Target, type III pantothenate kinase (coaX) from Pseudoalteromonas translucida: MKLLIDVGNTSLKAKLWQNEQVQACDLNNLPWHAITHVIYACVGRSELLNAILAQAAFNSISCFEAKVTKTLGGLTCAYEHFNNLGIDRWLALIASFTLYPNKACIVVDAGTATTIDVLNCDGQHLGGWILPGLDLMTRSLTQNTQRVFDDENTPFTNQLGINTPNGLKNGALVATIGAINQAKPYLNDKNTQIIFAGGYGSLLQQQFKESIFDPMLVIKGLNYWYELDENSNKL

Starting antibody Fv, numbered sequentially along each chain: VH: EVQLVQSGAEVKKPGSSVKVSCKASGGTFRTYSISWVRQAPGQGLEWMGSIIPQFGEAMYAQKFQGRVTITADESTSTAYMELSSLRSEDTAVYYCARGMISRSGFYFDYWGQGTLVTVSS VL: NFMLTQPHSVSESPGKTVTISCTRSSGSIASNYVQWYQQRPGSAPTTVIYEDNQRPSGVPDRFSGSIDSSSNSASLTISGLKTEDEADYYCQSYDSSNHYVVFGGGTKLTVL

Predicted complex (target, then binder):
Amino acid sequence: MKLLIDVGNTSLKAKLWQNEQVQACDLNNLPWHAITHVIYACVGRSELLNAILAQAAFNSISCFEAKVTKTLGGLTCAYEHFNNLGIDRWLALIASFTLYPNKACIVVDAGTATTIDVLNCDGQHLGGWILPGLDLMTRSLTQNTQRVFDDENTPFTNQLGINTPNGLKNGALVATIGAINQAKPYLNDKNTQIIFAGGYGSLLQQQFKESIFDPMLVIKGLNYWYELDENSNKL
Amino acid sequence: EVQLVQSGAEVKKPGSSVKVSCKASGGTFRTYSISWVRQAPGQGLEWMGSIIPQFGEAMYAQKFQGRVTITADESTSTAYMELSSLRSEDTAVYYCARGMISRSGFYFDYWGQGTLVTVSS
Amino acid sequence: NFMLTQPHSVSESPGKTVTISCTRSSGSIASNYVQWYQQRPGSAPTTVIYEDNQRPSGVPDRFSGSIDSSSNSASLTISGLKTEDEADYYCQSYDSSNHYVVFGGGTKLTVL
Repeated sequence: MKLLIDVGNTSLKAKLWQNEQVQACDLNNLPWHAITHVIYACVGRSELLNAILAQAAFNSISCFEAKVTKTLGGLTCAYEHFNNLGIDRWLALIASFTLYPNKACIVVDAGTATTIDVLNCDGQHLGGWILPGLDLMTRSLTQNTQRVFDDENTPFTNQLGINTPNGLKNGALVATIGAINQAKPYLNDKNTQIIFAGGYGSLLQQQFKESIFDPMLVIKGLNYWYELDENSNKL
Repeated sequence: EVQLVQSGAEVKKPGSSVKVSCKASGGTFRTYSISWVRQAPGQGLEWMGSIIPQFGEAMYAQKFQGRVTITADESTSTAYMELSSLRSEDTAVYYCARGMISRSGFYFDYWGQGTLVTVSS
Repeated sequence: NFMLTQPHSVSESPGKTVTISCTRSSGSIASNYVQWYQQRPGSAPTTVIYEDNQRPSGVPDRFSGSIDSSSNSASLTISGLKTEDEADYYCQSYDSSNHYVVFGGGTKLTVL
């Protein structure tokens, strides 16, 4: 089985991969003797990741760090300087490309930042946007203005706000929905799939008919990255 | 400020066992390696083994395999080394050291003060 | 299984520069990072160089480390020698293939 690790800005996610499925794992009780590969991506520093990699070395387990490339298995990165694309965005594109073959995709990862990436049906990444995530949008106003305040109990909705917390939270959601809608004109295809991931992915998915929420999108992307990268190295 | 404080000196008879403790403070305990290194009188440094407390599975130098047991207790931030079937050649200062293991190296950044173990009849 | 060989002793005058060598017996010195530890008499070792040439916080910049692939060795260089530098110095590397930490035999530095 493979150990798949995604280190984001605020958290570490670890899952096992076996029988073509993502499985839960307990970091305090990993099946080290059954693990054959550690596949990971890291956008920052993580003492826990370093410990996992050290223990893998103790058990003679090979570790592979996912990297952005210009091309991979029919997928092409839009960025001229492809290393500037975040690895989490690349993995989400790889997963979307693999899971929805021959579909144009709008890939939205709603975490600390909200990223929106556009993928055509031919596997060409057309580019995307980076926005502050919903919490960061609200905090930026409460921390940088004197009259804007928040109420932790106020939900995000798409309605006009009639008090300050509603205006703040609903404004953040509506701005994010608007950005996603602006991605649609880059794809002139009824066969477009909108795919949401991240902590606010479920909330955003509810705003778009026939969209998909996949909280394991980046994790699946790690496995597919490894499989596609390994095949490229065989040539 | 990472600090490693070891248990005090011990005098042991041949054939007995010794258990040395190493209490860590001032930093993260569970995700860094704790290693045990000994130094016989007038001799160099000799690595005995290491543990990452998060995972609890120790790695041992082949020379000590079967005689040494390295453990860690996260609740007290304390690592232990137990050496059994003691011989006069085991007379040494025993150090704990915190460090990092990677594919490219294994290094120690902080050392305990050392624990003298004397094995004599 | 490789060995790290150091000279048994070196000496030099205050204010001068000394270099301590660490030669790897088999495989490349560049295969794994080399560390250097200082041990004063009666004291625990302290780390003065890690990852070939990096200094921990608090270690003076007169301590430096280098790798020479042609001689298959690492070197610790101490410039502007002070009497407080008189100590034993150990190089250390890691055999990742056999999961074994290797120390050099140590070098006694005398500052006269």

Structures and outcomes alike were computed rather than measured, with the effect of each replacement inferred from a predicted complex.

## Trial 1

H:I52Y in CDR-H2 was combined with H:I101L and H:R103I in CDR-H3 (H: and L: mark the binder's heavy and light chains; target residues carry no prefix). The start had no reliable placement on the target, so the old contacts were unknown. The predicted binding verdict was unfavorable. The variant could not be placed reliably either, leaving the decline unexplained.

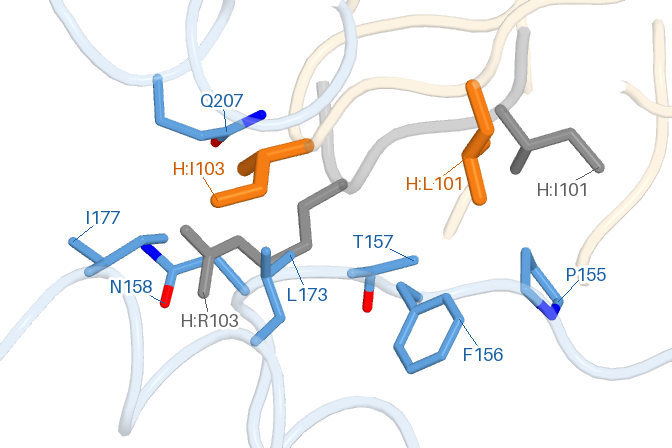
H:R103I and H:I101L (old side chains gray, new orange) near target Phe156, Leu173 and Ile177 (blue), with the old binder laid onto the new pose. Only one of the repeated predictions is pictured each time, with dashes for its possible hydrogen bonds; the text goes by what most predictions agree on, which may be fewer bonds.

## Trial 2

H:R30T and H:T31D in CDR-H1 and H:F55I in CDR-H2 replaced residues with no known contacts. The variant was predicted to perform worse than the start. Its position remained uncertain, so no contact could account for the result.

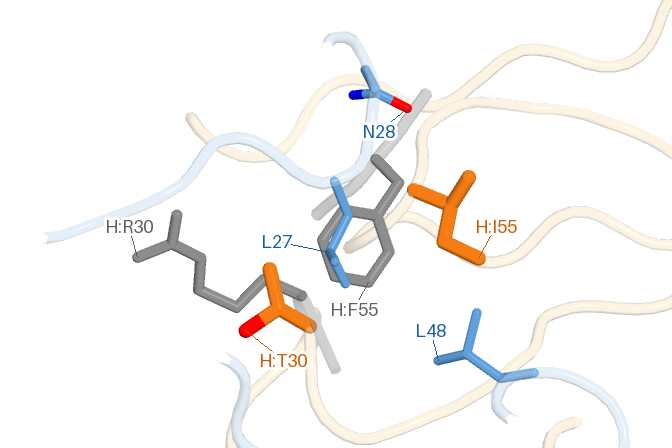
H:F55I and H:R30T near target Leu27, Asn28 and Leu48, with the old binder overlaid on the new pose.

## Trial 3

H:T28N in CDR-H1, H:I101Y in CDR-H3 and L:H99S in CDR-L3 were also made on the unplaced start. By prediction, this binder plausibly bound worse. Again no dependable pose offered a reason, and the start remained the best design so far.

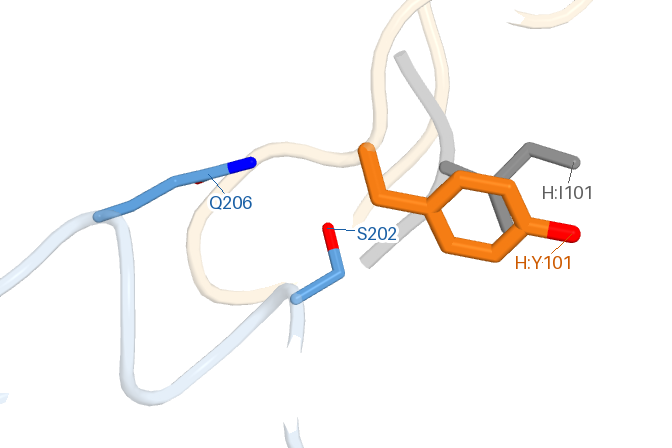
H:I101Y near target Ser202 and Gln206, with the old binder overlaid on the new pose.

## Trial 4

H:S50A in CDR-H2 joined H:M100Y and H:I101M in CDR-H3, all at positions without assigned contacts. After these replacements, the binder was predicted to bind tighter, and all three were carried forward.

A credible pose emerged along a helical stretch of the target. H:Ala50 rested against Phe58, H:Met101 lay across Ala54, Ala57 and Phe58, and H:Tyr100 grazed Asn50. Covering this nonpolar patch probably helped, though no single replacement could be credited.

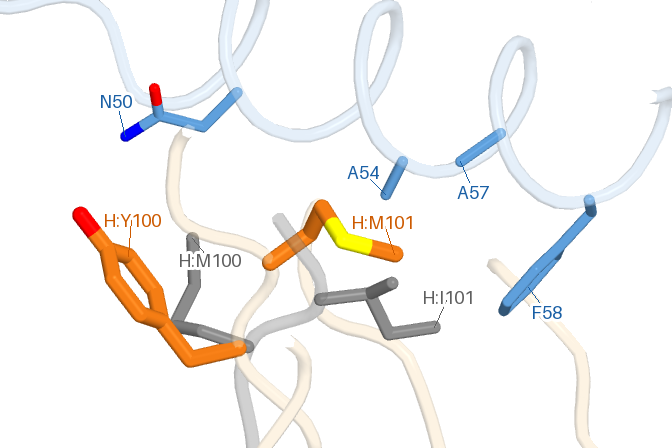
H:I101M and H:M100Y with target Asn50, Ala54, Ala57 and Phe58.

## Trial 5

H:Y100M and H:M101L replaced the tyrosine beside Asn50 and the methionine over Ala54, Ala57 and Phe58. The computed verdict on this pair was unfavorable. The pose became uncertain, so H:Ala50 was not enough to hold it. Branched leucine may have fitted less well than flexible methionine, but losing the tyrosine could also have mattered.

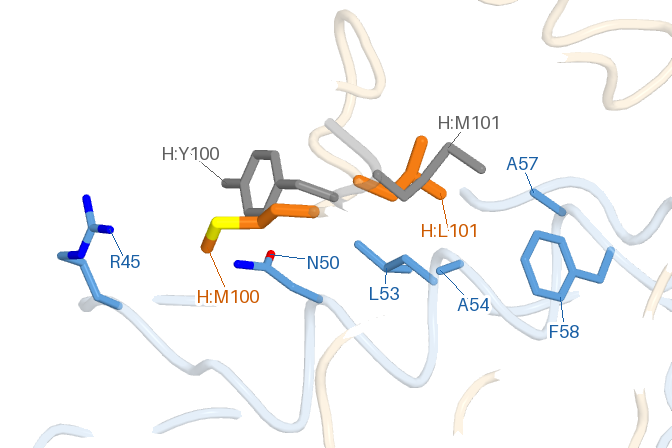
H:M101L and H:Y100M with target Arg45, Asn50, Ala54, Ala57 and Phe58.

## Trial 6

H:M101Q changed only the residue covering Ala54, Ala57 and Phe58. In the prediction, this variant performed far worse than the best design so far. It lost its defined pose. Glutamine is close to methionine in length, which suggested that the patch poorly tolerated a polar amide.

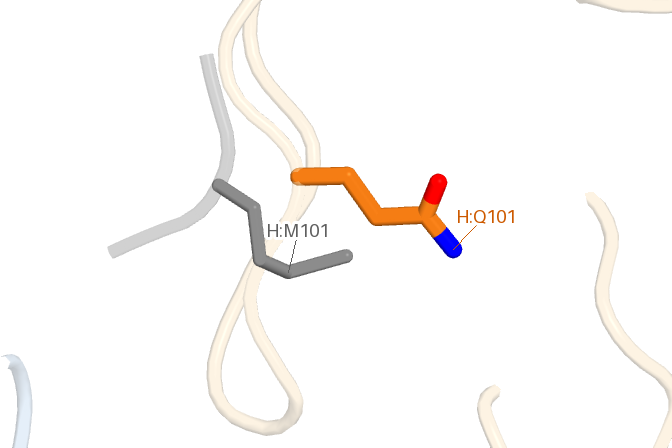
H:M101Q, with the old binder overlaid on the new pose and no target residue close enough to draw.

## Trial 7

H:Q54I replaced a CDR-H2 glutamine that brushed Leu27, Asn28 and Leu48. With it in place, the modelled binder plausibly bound far better, and the replacement was kept.

H:Ile54 made only glancing contact with Asn28 and Leu48, which did not explain so large a gain. Possibly a nonpolar side chain was easier to accommodate beside Leu48 than an amide that had to shed water.

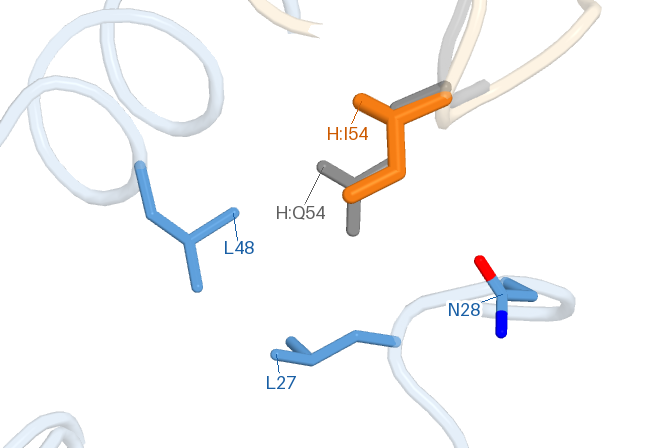
H:Q54I with target Leu27, Asn28 and Leu48.

## Trial 8

H:S33R replaced a CDR-H1 serine that just reached Phe58. Afterward, the binder was expected to bind far more loosely. No trustworthy pose remained. A long, charged side chain probably could not settle beside the aromatic ring.

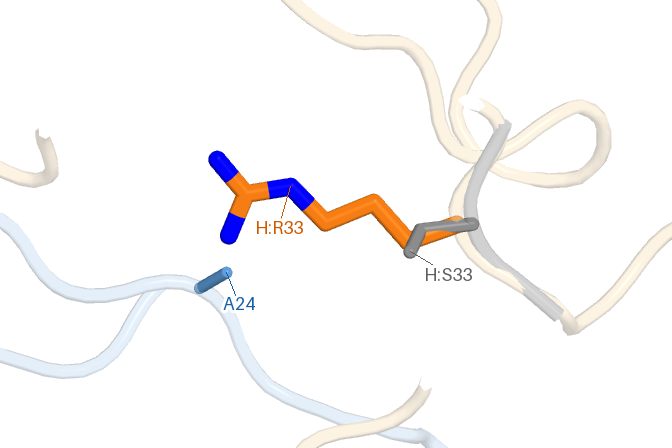
H:S33R near target Ala24, with the old binder overlaid on the new pose.

## Trial 9

H:R30T shortened a CDR-H1 residue in marginal contact with Asn28. The predicted verdict was neutral, and arginine stayed.

H:Thr30 had no consistent partner, while H:Glu74 gained a hydrogen bond to Asn28. L:His99 shifted its packing from Ser60 to Phe58, which H:Ala50 and H:Ile52 no longer covered. These changes may have balanced out, and the arginine appeared dispensable.

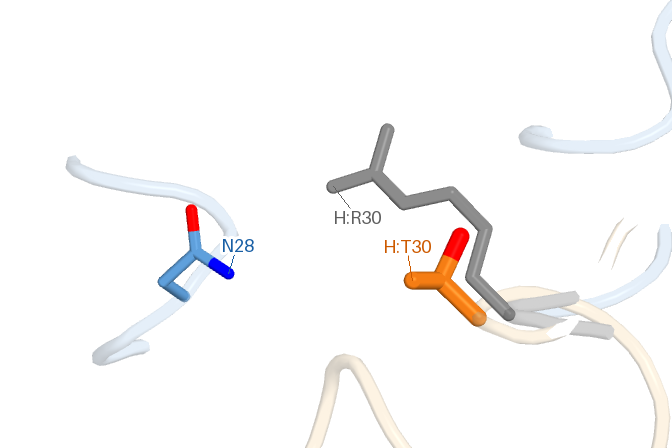
H:R30T with target Asn28.

## Trial 10

H:S33M replaced the serine at the edge of Phe58. The variant was predicted to perform on par with the best design so far and was not kept.

H:Met33 packed against Phe58, H:Phe55 reached Leu30, and H:Tyr100 hydrogen-bonded to Asn50. However, packing was lost between H:Ala50 and Phe58 and between L:His99 and Ser60. Methionine seemed to trade one set of contacts for another.

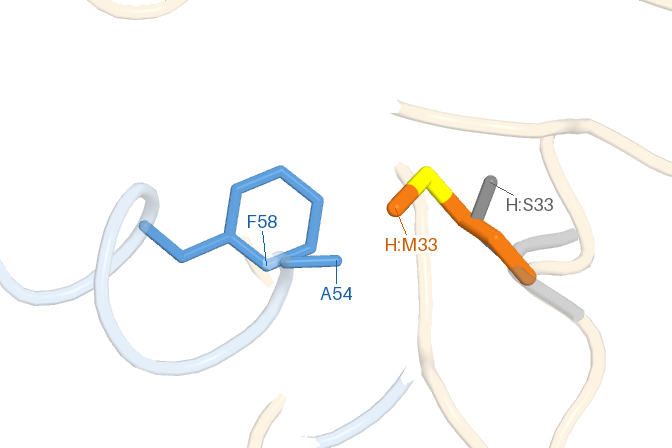
H:S33M with target Ala54 and Phe58.

## Trial 11

H:S33I replaced the same serine bordering Phe58. With isoleucine there, the modelled binder plausibly bound better, and it became the best design so far.

H:Ile33 sat against both Ala54 and Phe58. Since methionine had brought no gain, nonpolar character alone seemed insufficient. The compact, branched shape probably matched the helix surface more closely.

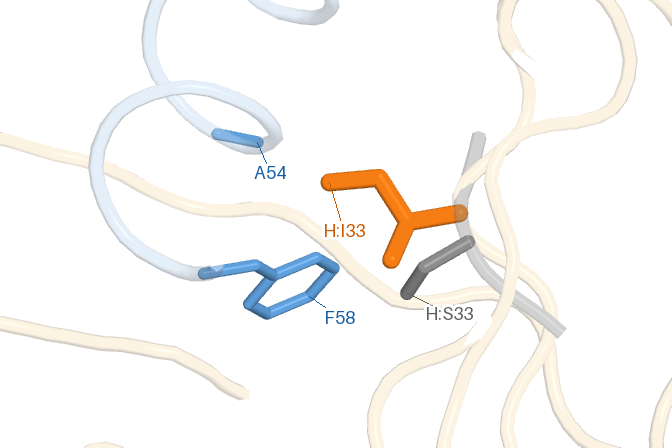
H:S33I with target Ala54 and Phe58.

## Trial 12

H:I52H, H:E57H and H:M59V altered CDR-H2. H:Ile52 had contacted Ala51, Ala54, Gln55 and Phe58, H:Glu57 had hydrogen-bonded to His33, and H:Met59 had leaned on Phe58. After these replacements, predicted binding was far looser.

The binder could no longer be placed with confidence. A polar ring at H:52, loss of the carboxylate at H:57 or shorter reach at H:59 could each have contributed.

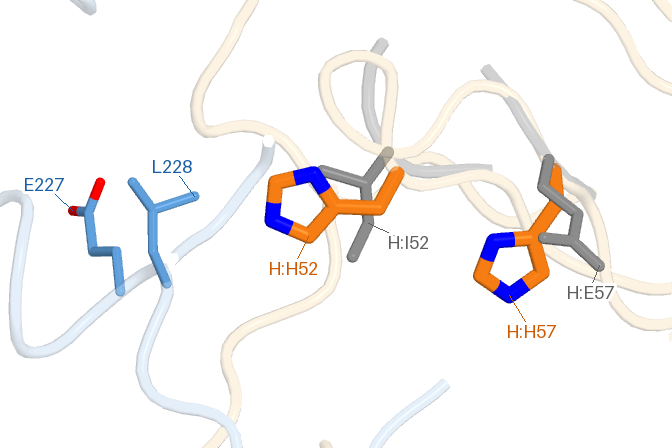
H:I52H and H:E57H near target Glu227 and Leu228, with the old binder overlaid on the new pose.

## Trial 13

H:F55Y added a hydroxyl to the CDR-H2 ring lodged among target Trp32, Ala51, Ile52 and Gln55. The computed binding verdict was unfavorable.

H:Tyr55 hydrogen-bonded to the Leu27 backbone and exchanged contact with Ala51 for Leu30, while H:Tyr100 bonded to Arg45 and packed against Asn50. However, H:Ile33 and H:Met101 came off Phe58, and H:Glu57 lost its bond to His33. Accommodating the hydroxyl may have shifted the binder at a cost the new bonds did not repay.

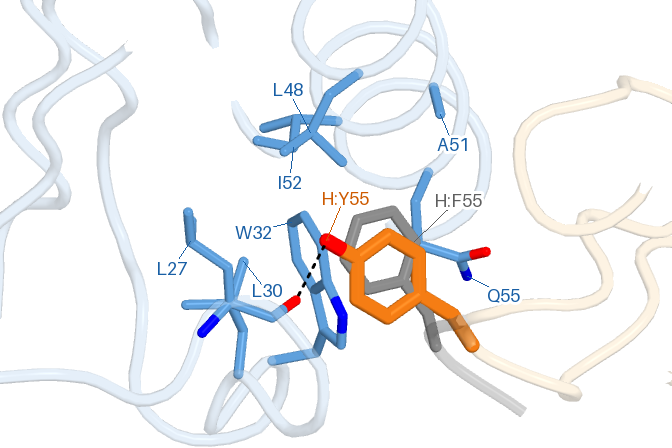
H:F55Y with target Leu27, Leu30, Trp32, Ala51, Ile52 and Gln55.

## Trial 14

H:T31F enlarged a CDR-H1 residue lying against Glu47, Leu48 and Ala51. Its predicted performance was about level with the best design so far, and threonine stayed.

H:Phe31 retained only Glu47 and Leu48. H:Tyr100 gained contacts with Arg45 and Asn50, but H:Met101 left Ala57 and Phe58, and the bond from H:Glu57 to His33 disappeared. Gains and losses apparently cancelled.

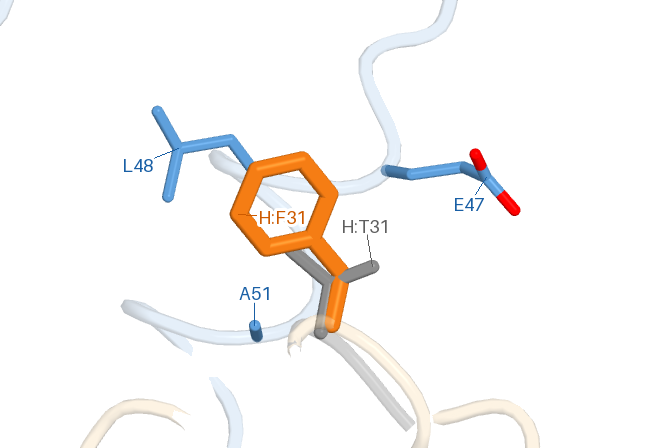
H:T31F with target Glu47, Leu48 and Ala51.

## Overall best design

The trial 11 design, carrying H:S33I, H:S50A, H:Q54I, H:M100Y and H:I101M, had a confidently modelled interface and was predicted to bind far better than the start.

Final sequence: VH: EVQLVQSGAEVKKPGSSVKVSCKASGGTFRTYIISWVRQAPGQGLEWMGAIIPIFGEAMYAQKFQGRVTITADESTSTAYMELSSLRSEDTAVYYCARGYMSRSGFYFDYWGQGTLVTVSS VL: NFMLTQPHSVSESPGKTVTISCTRSSGSIASNYVQWYQQRPGSAPTTVIYEDNQRPSGVPDRFSGSIDSSSNSASLTISGLKTEDEADYYCQSYDSSNHYVVFGGGTKLTVL

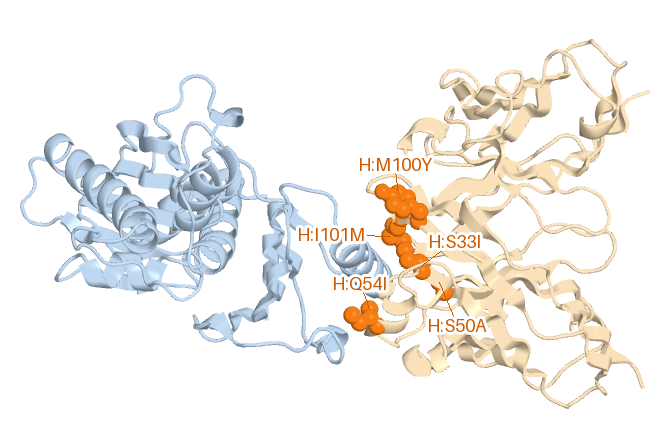
The whole final complex, with the target pale blue, the binder pale orange and side chains that differ from the start as orange spheres.

## What the predictions favored

The predictions favored close nonpolar coverage of the target's helical face at Ala51, Ala54, Ala57 and Phe58. Flexible H:Met101 and branched H:Ile33 supplied it alongside H:Ala50, H:Ile52 and H:Met59, although those three were never varied alone. Isoleucine was strongly preferred to glutamine at H:54, and phenylalanine was preferred to tyrosine at H:55, beside Trp32.

Hydrogen bonds bordered this core, linking H:Glu57 to His33, L:His99 to Ser60 and the Ala57 backbone, and the replaceable H:Arg30 to Asn28. Extra bulk at H:31 brought no benefit. The predictions argued against arginine at H:33, glutamine at H:101, a hydroxyl on the H:55 ring, and the combination of H:I52H, H:E57H and H:M59V.